The target was a Veg family protein from Bacillota.

Target sequence: MGKSNITDIRQHLEGHVGNKVQISANKGRKRIVLQEGVLESTYPCVFMVRVKEDRGSYEHQVTYMYSDVLTEDVVIEFV

Starting nanobody, numbered sequentially rather than by an antibody scheme: QVQLQESGGGLVQPGGSLRLSCAASGTSVRYIGMGWYRQAPGKERELVASILSNLPPNYAESVEGRFTISRDNVKNTLYLQMNSLKPEDTAMYYCRDFRSGSWGQGTQVTVSS

Predicted structure:
Amino acid sequence: MGKSNITDIRQHLEGHVGNKVQISANKGRKRIVLQEGVLESTYPCVFMVRVKEDRGSYEHQVTYMYSDVLTEDVVIEFV
Amino acid sequence: QVQLQESGGGLVQPGGSLRLSCAASGTSVRYIGMGWYRQAPGKERELVASILSNLPPNYAESVEGRFTISRDNVKNTLYLQMNSLKPEDTAMYYCRDFRSGSWGQGTQVTVSS
Repeated sequence: MGKSNITDIRQHLEGHVGNKVQISANKGRKRIVLQEGVLESTYPCVFMVRVKEDRGSYEHQVTYMYSDVLTEDVVIEFV
Repeated sequence: QVQLQESGGGLVQPGGSLRLSCAASGTSVRYIGMGWYRQAPGKERELVASILSNLPPNYAESVEGRFTISRDNVKNTLYLQMNSLKPEDTAMYYCRDFRSGSWGQGTQVTVSS
């Protein structure tokens, strides 16, 4: 039921691939920063962020679902 | 339960300006995202502008530099400021709440000399 809604989110994010982003989670009333990274790619149901850990010596990709953005379980912001 | 009501449309000459409003109830404009879409007769509905979280707004190429999307979280209202209007901007304009997938009823914008 939420699949048509995620197309709008994907379309918005496609225009911002390459931008630096901050990903947060909502845990009850608190927002906790999970990651900072670069919005690397968008796929039909998920997007990927390239994350550099501890002074940039280690990189990996983290995948997030658009449905989690839709429910605000995950919040994406540009920095 | 989500209701969206567009307003601010009308007849305007080329080069003119209009400001569209989308009053929301049953949802918050502070949520993940909303957008303005338009549909001209015989055409598919197309994205005009969108807001998602704190990300920069996204605009269709045809309106870039002329239209500005914004929101007022206190009034729970989404806006579209349309400047330098052209005949090809003539369409029914709808707002959409991404969370619910709901559409408003639309407001007509007609650009004609």

Every structure and outcome here reflects how a model saw the interface, and none was measured in a lab.

## Mutant 1

The first mutant put proline in place of Ser50 and glycine in place of Asn54, both in the binder's CDR2. The starting nanobody, serving as the template, could not be placed reliably on the target, so neither residue had known contacts. The mutant came out behind in the prediction. It was also unplaced, leaving no structural explanation.

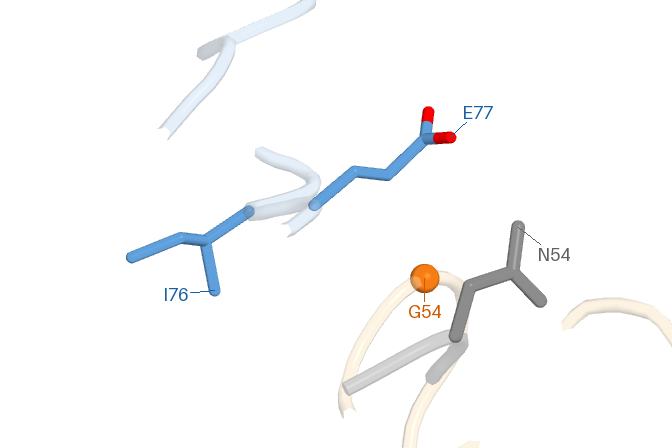
Glycine in place of Asn54 near the target's Ile76 and Glu77, with the old side chain gray, the new one orange and target residues blue. Here and below, any dashes link polar atoms that lie close in one sampled model; a bond that most other predictions lack is treated as absent in the text.

## Mutant 2

Histidine went in place of the binder's Asn54, and tyrosine in place of Arg96 in CDR3. A predicted loss followed. The pair removed a positive charge and added two rings, but without a settled binding mode neither could be blamed.

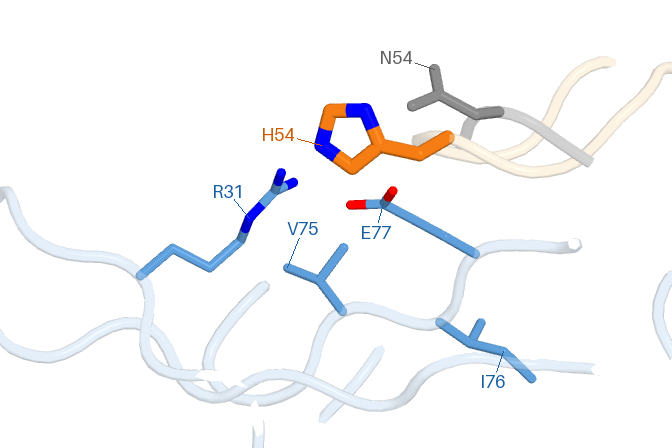
Histidine in place of Asn54, with the target's Arg31, Val75, Ile76 and Glu77.

## Mutant 3

This binder carried alanine in place of Leu55 in CDR2 and arginine in place of Phe98 in CDR3. It was less likely to bind, by the model. Its position remained uncertain, though giving up two large hydrophobic side chains may have left it less surface to bury.

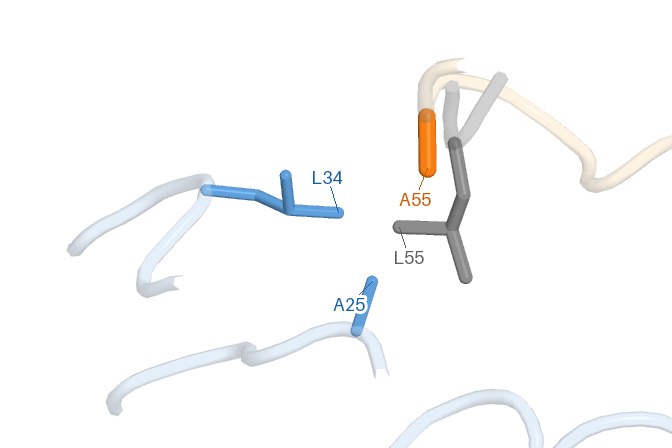
Alanine in place of Leu55 near the target's Ala25 and Leu34, with the old binder laid onto the new pose.

## Mutant 4

The only mutation was valine in place of Pro56 in the binder's CDR2. The mutant was predicted to bind more weakly. No dependable contacts emerged, but proline restricts the backbone, and losing it may have loosened the loop.

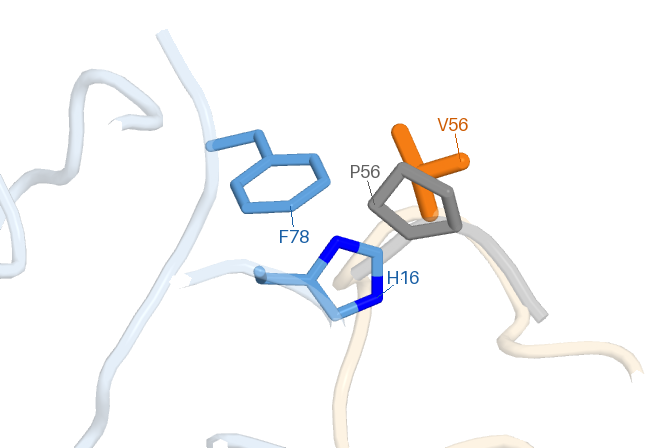
Valine in place of Pro56, beside the target's His16 and Phe78.

## Mutant 5

The binder received leucine in place of Ile32 in CDR1 and asparagine in place of Leu52 in CDR2. The result was a predicted loss. One mutation moved a side-chain branch and the other made a hydrophobic position polar, but the docking was too doubtful to show which mattered.

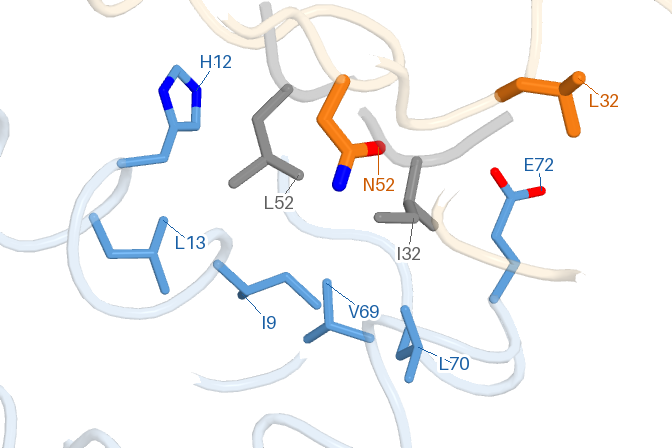
Asparagine in place of Leu52 and leucine in place of Ile32, with the target's Ile9, His12, Leu13, Val69, Leu70 and Glu72.

## Mutant 6

Isoleucine was tried alone in place of the binder's Leu55. The prediction was essentially unchanged. This isomer kept the size and hydrophobicity of leucine, and the nanobody still found no definite site.

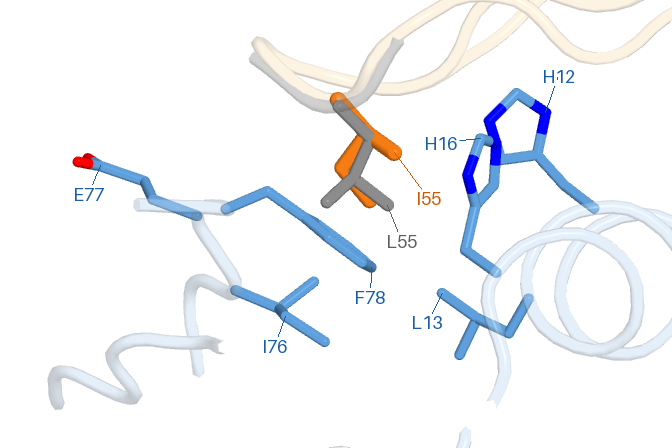
Isoleucine in place of Leu55, with the target's His12, Leu13, His16, Ile76, Glu77 and Phe78.

## Mutant 7

Alanine in place of Leu52 shortened a CDR2 side chain, while aspartate in place of Arg99 reversed a CDR3 charge. This binder came out behind in the prediction. With no trustworthy complex, the two effects could not be separated.

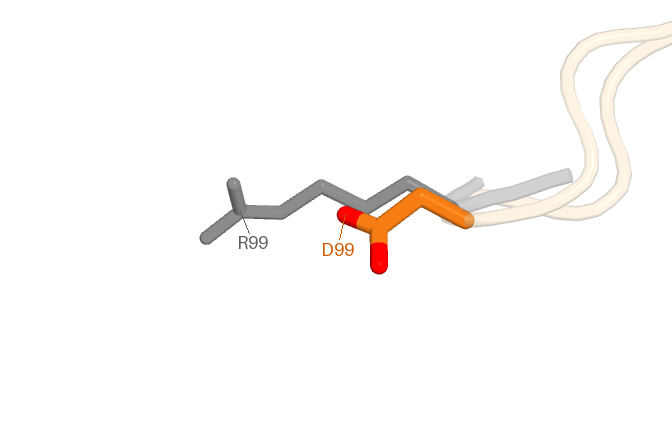
Aspartate in place of Arg99, with the old binder laid onto the new pose and no target residue close enough to draw.

## Mutant 8

Both binder mutations kept hydrophobic character: isoleucine in place of Leu52 and leucine in place of Phe98. The model rated the mutant less likely to bind. A leucine's shape or an aromatic ring may have mattered, but there were no reliable contacts to check.

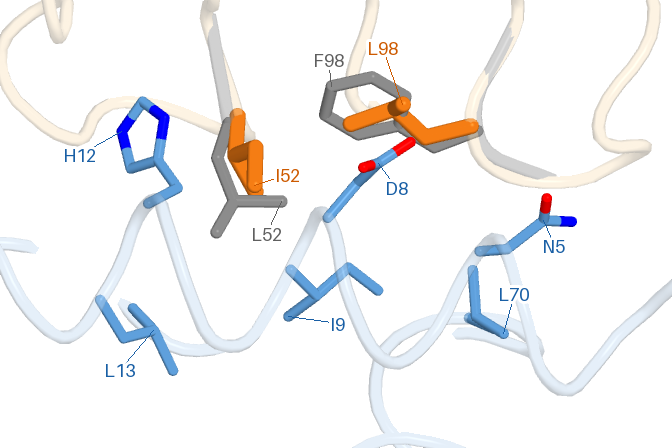
Leucine in place of Phe98 and isoleucine in place of Leu52, with the target's Asn5, Asp8, Ile9, His12, Leu13 and Leu70.

## Mutant 9

Methionine went in place of the binder's Leu55 and tryptophan in place of Phe98, neither of which had established partners. The modelled interface improved, and this mutant became the template.

A definite binding mode now appeared. Met55 lay against the target's Leu13, His16 and Ile76, between a helix and a strand. Trp98 rested on the target's helical Asp8 and Ile9, and its backbone hydrogen-bonded to Asn5. A longer, flexible chain and a broader ring plausibly supplied two anchors, though their separate contributions were unknown.

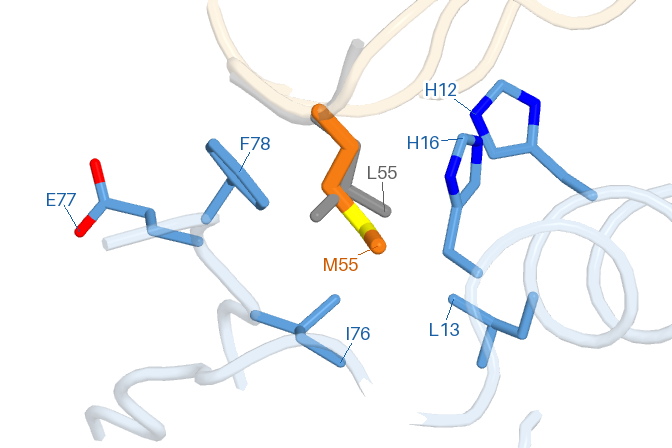
Methionine in place of Leu55, with the target's His12, Leu13, His16, Ile76, Glu77 and Phe78.

## Mutant 10

The binder took arginine in place of Ser50, which had hydrogen-bonded to the target's His12, and tyrosine in place of Gly101 in CDR3, which had grazed the target's Asn5. The predicted loss was large. The model could no longer place the nanobody, perhaps because one or both bulky replacements crowded the helix.

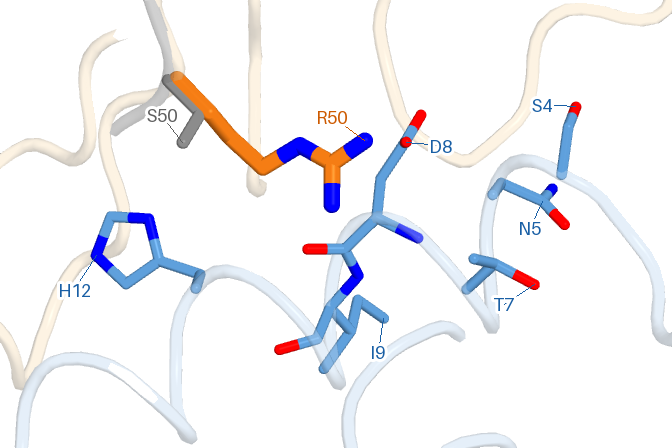
Arginine in place of Ser50, laid onto the earlier pose, with the target's Ser4, Asn5, Thr7, Asp8, Ile9 and His12.

## Mutant 11

This mutant combined isoleucine in place of Ser53 in CDR2 with lysine in place of Arg96. The serine had hydrogen-bonded to the backbone of the target's Ile76, and the arginine to the target's Ser4. The combination came out ahead in the prediction and was carried forward.

Ile53 only brushed the target's Ile76. Lys96 kept the bond to Ser4, lay against the target's Asp8 and formed a salt bridge with it. Elsewhere in the binder, Asn54 traded its hydrogen bond to the backbone of the target's Phe78 for one joining the two backbones. The backbone of Pro57 gained a bond to the target's His16, while Met55 left the target's Leu13. Either the charge pairing or the resettled CDR2 could have produced the gain.

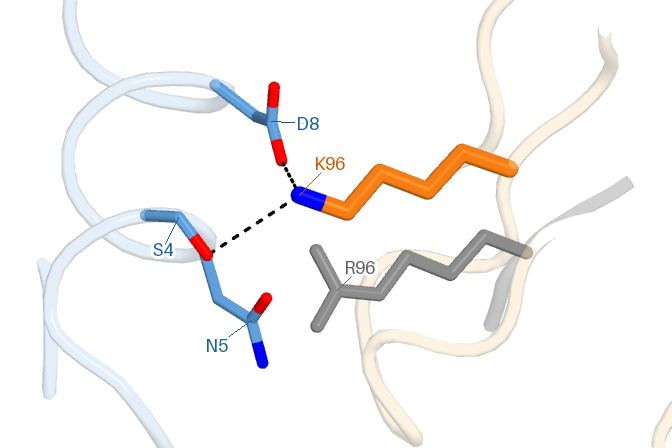
Lysine in place of Arg96, with the target's Ser4, Asn5 and Asp8.

## Mutant 12

Two starting residues returned: leucine in place of Met55 and arginine in place of Lys96. The methionine had touched the target's His16, Val21, Ile76, Glu77 and Phe78, and the lysine Ser4 and Asp8. The modelled interface deteriorated.

Leu55 kept the target's strand residues Ile76, Glu77 and Phe78 but missed His16 and Val21. Arg96 retained both the hydrogen bond and the salt bridge, although it leaned on Ser4 instead of Asp8. Leucine's shorter reach was therefore a plausible cause, but was not isolated.

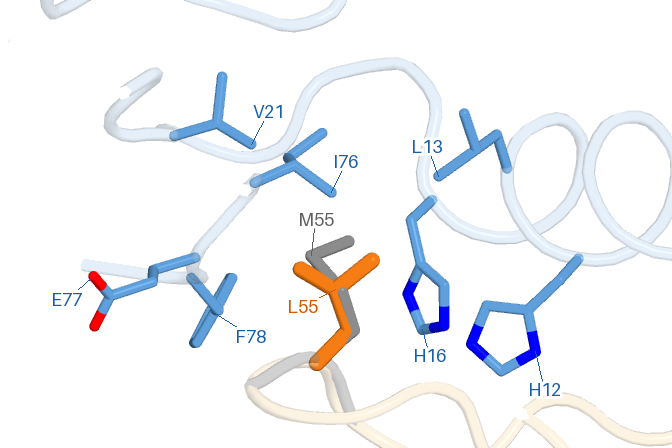
Leucine in place of Met55, with the target's His12, Leu13, His16, Val21, Ile76, Glu77 and Phe78.

## Mutant 13

Two rings entered the binder's CDR2: phenylalanine in place of Ile53, which had skimmed the target's Ile76, and tyrosine in place of Met55, which had spanned helix and strands. The mutant was predicted to bind much more weakly.

Phe53 reached the target's Val69 and Glu72. Tyr55 met the target's Leu13, Ile76, Glu77 and Phe78 and hydrogen-bonded to the Ile76 backbone, but lacked His16 and Val21. The binder's Asn54 and Pro57 lost their backbone bonds to Phe78 and His16, suggesting that the added bulk displaced the loop.

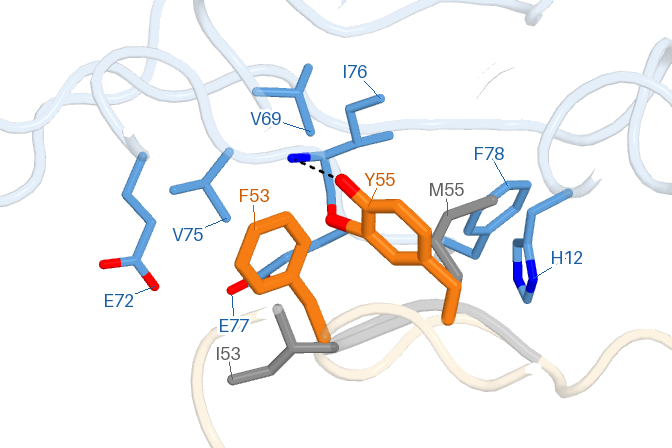
Tyrosine in place of Met55 and phenylalanine in place of Ile53, with the target's His12, Val69, Glu72, Val75, Ile76, Glu77 and Phe78.

## Mutant 14

Glutamine went in place of the binder's Tyr31, a CDR1 residue without a consistent partner, and arginine in place of Trp98, which had covered the target's Asp8, Ile9 and His12 and bonded to Asn5. This mutant fell far behind in the prediction. No reliable binding mode survived. Losing the tryptophan's broad ring was the likelier cause, though Tyr31 could have supported its own loop.

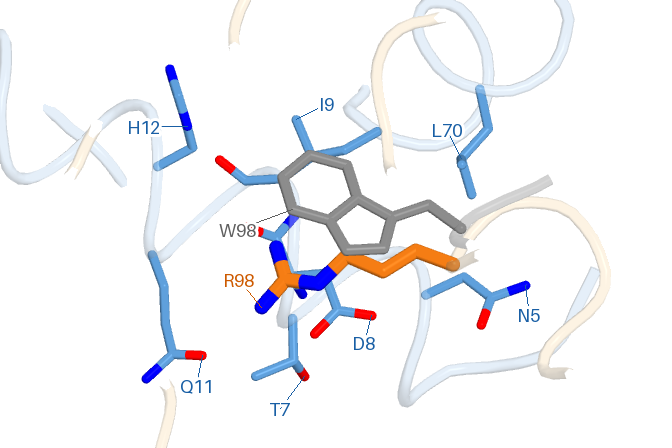
Arginine in place of Trp98, laid onto the earlier pose, with the target's Asn5, Thr7, Asp8, Ile9, Gln11, His12 and Leu70.

## Mutant 15

Aspartate in place of the binder's Arg99 was now tested alone. The arginine had made only glancing contact with the target's Met1 and Asn5. The mutation brought a predicted gain and joined the template.

Asp99 merely grazed the target's Asn5 and Leu70, so contacts did not explain the gain. Mutant 7 had fared differently with this mutation, but had also lost Leu52 and came from another template.

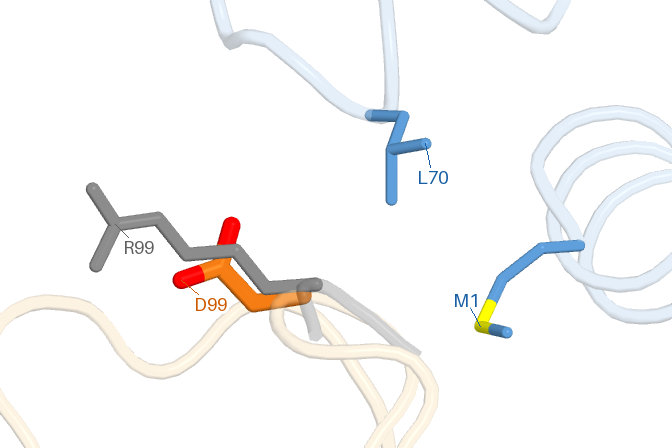
Aspartate in place of Arg99, with the target's Met1 and Leu70.

## Mutant 16

Glutamine in place of Asn58 lengthened a CDR2 side chain by one carbon. The asparagine had hydrogen-bonded to the backbone of the target's Gln11 and rested against His12. The binder became less likely to bind, by the model. Gln58 touched the target's His12 and Gly15 but lost the hydrogen bond, probably because its amide overshot.

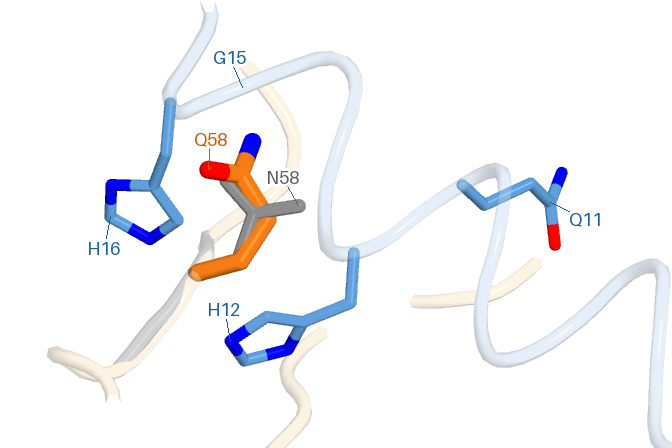
Glutamine in place of Asn58, with the target's Gln11, His12, Gly15 and His16.

## Mutant 17

The binder received leucine in place of Ile32, which had sat against the target's Leu70 and Glu72, and tyrosine in place of Ile53, which had lightly touched the target's Ile76. The modelled interface deteriorated sharply, and the nanobody's position became uncertain. Both mutations echoed earlier losses, leucine in mutant 5 and a ring at 53 in mutant 13, so either might have fitted poorly.

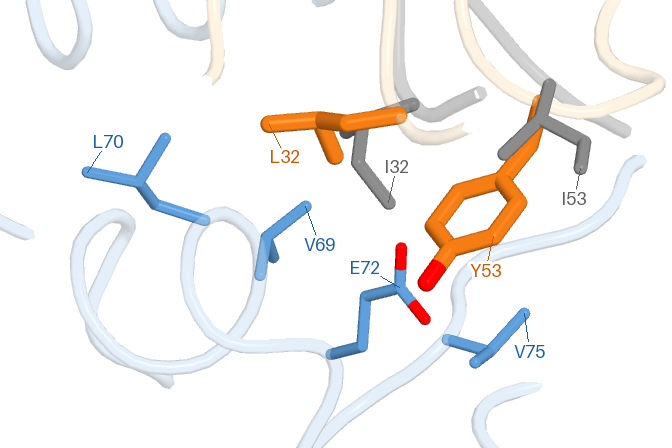
Leucine in place of Ile32 and tyrosine in place of Ile53, with the target's Val69, Leu70, Glu72 and Val75.

## Mutant 18

Tyrosine went in place of Ile51 in the binder's CDR2, and arginine in place of Asp99. The isoleucine had just reached the target's His12, and the aspartate Asn5 and Leu70. A predicted loss resulted. Tyr51 still only brushed His12, and Arg99 only Leu70. These contacts explained little, but undoing mutant 15 may have been enough.

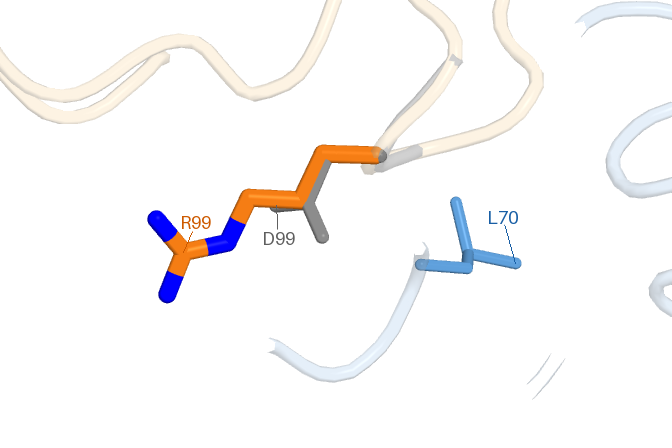
Arginine in place of Asp99, near the target's Leu70.

## Mutant 19

This binder had isoleucine in place of Leu52, which had pressed against the target's His12, and aspartate in place of Asn54, which had lain along the target's Glu77 and bonded to the Phe78 backbone. It was far less likely to bind, by the model, and had no dependable placement. Aspartate may have been repelled by Glu77, or isoleucine's branch near the backbone may have disturbed the fit against His12.

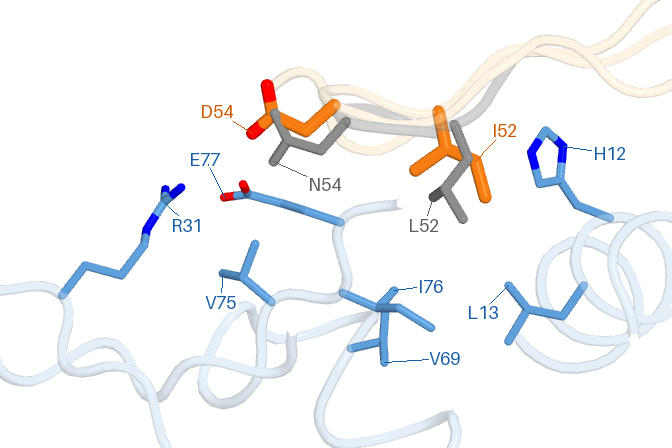
Aspartate in place of Asn54 and isoleucine in place of Leu52, with the target's His12, Leu13, Arg31, Val69, Val75, Ile76 and Glu77.

## The resulting design

Mutant 15 was the best overall, far ahead of the start in the prediction, with a moderately confident interface. It carried isoleucine in place of Ser53, methionine in place of Leu55, lysine in place of Arg96, tryptophan in place of Phe98 and aspartate in place of Arg99.

Final sequence: QVQLQESGGGLVQPGGSLRLSCAASGTSVRYIGMGWYRQAPGKERELVASILINMPPNYAESVEGRFTISRDNVKNTLYLQMNSLKPEDTAMYYCKDWDSGSWGQGTQVTVSS

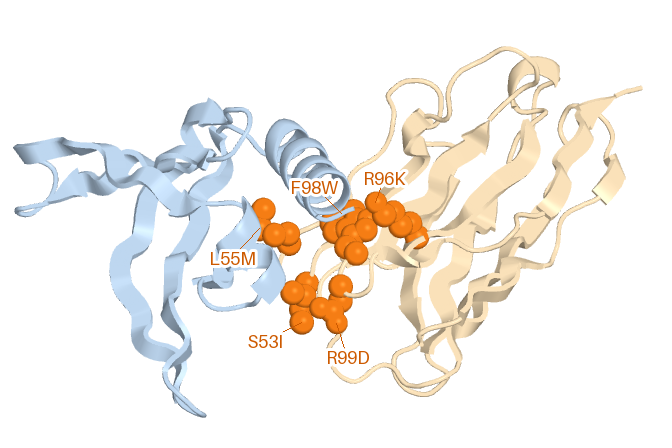
The final complex, with the target pale blue, the binder pale orange and side chains that differ from the start as orange spheres.

The predictions favored a binder that gripped both the target's N-terminal helix and its C-terminal strand. On the helix, they favored a broad aromatic at binder position 98 over Asp8, Ile9 and His12, and a lysine at 96 paired with Ser4 and Asp8. The target's His12 was a hub, met by a small polar Ser50, a hydrophobic Leu52 and a short amide at 58 that also bonded to Gln11. The binder's framework added Tyr37 at the target's Asp8 and Leu47 at Gln11.

Toward the strand, the preferred design had a flexible, unbranched methionine at 55 reaching the target's His16, Val21, Ile76, Glu77 and Phe78. Beside it, the binder's neutral Asn54, Pro56 and Pro57 made backbone hydrogen bonds to the target's Phe78, His12 and His16. In CDR1, Ile32 lay against the target's Leu70 and Glu72, and Arg30 formed a salt bridge with Glu72.

Single mutations argued for keeping proline at 56 and asparagine at 58, and for aspartate over arginine at 99. Paired mutations argued, less certainly, against bulk at 50 or 101, rings at 53 or 55, replacing Leu52, an acid at 54 and arginine at 98.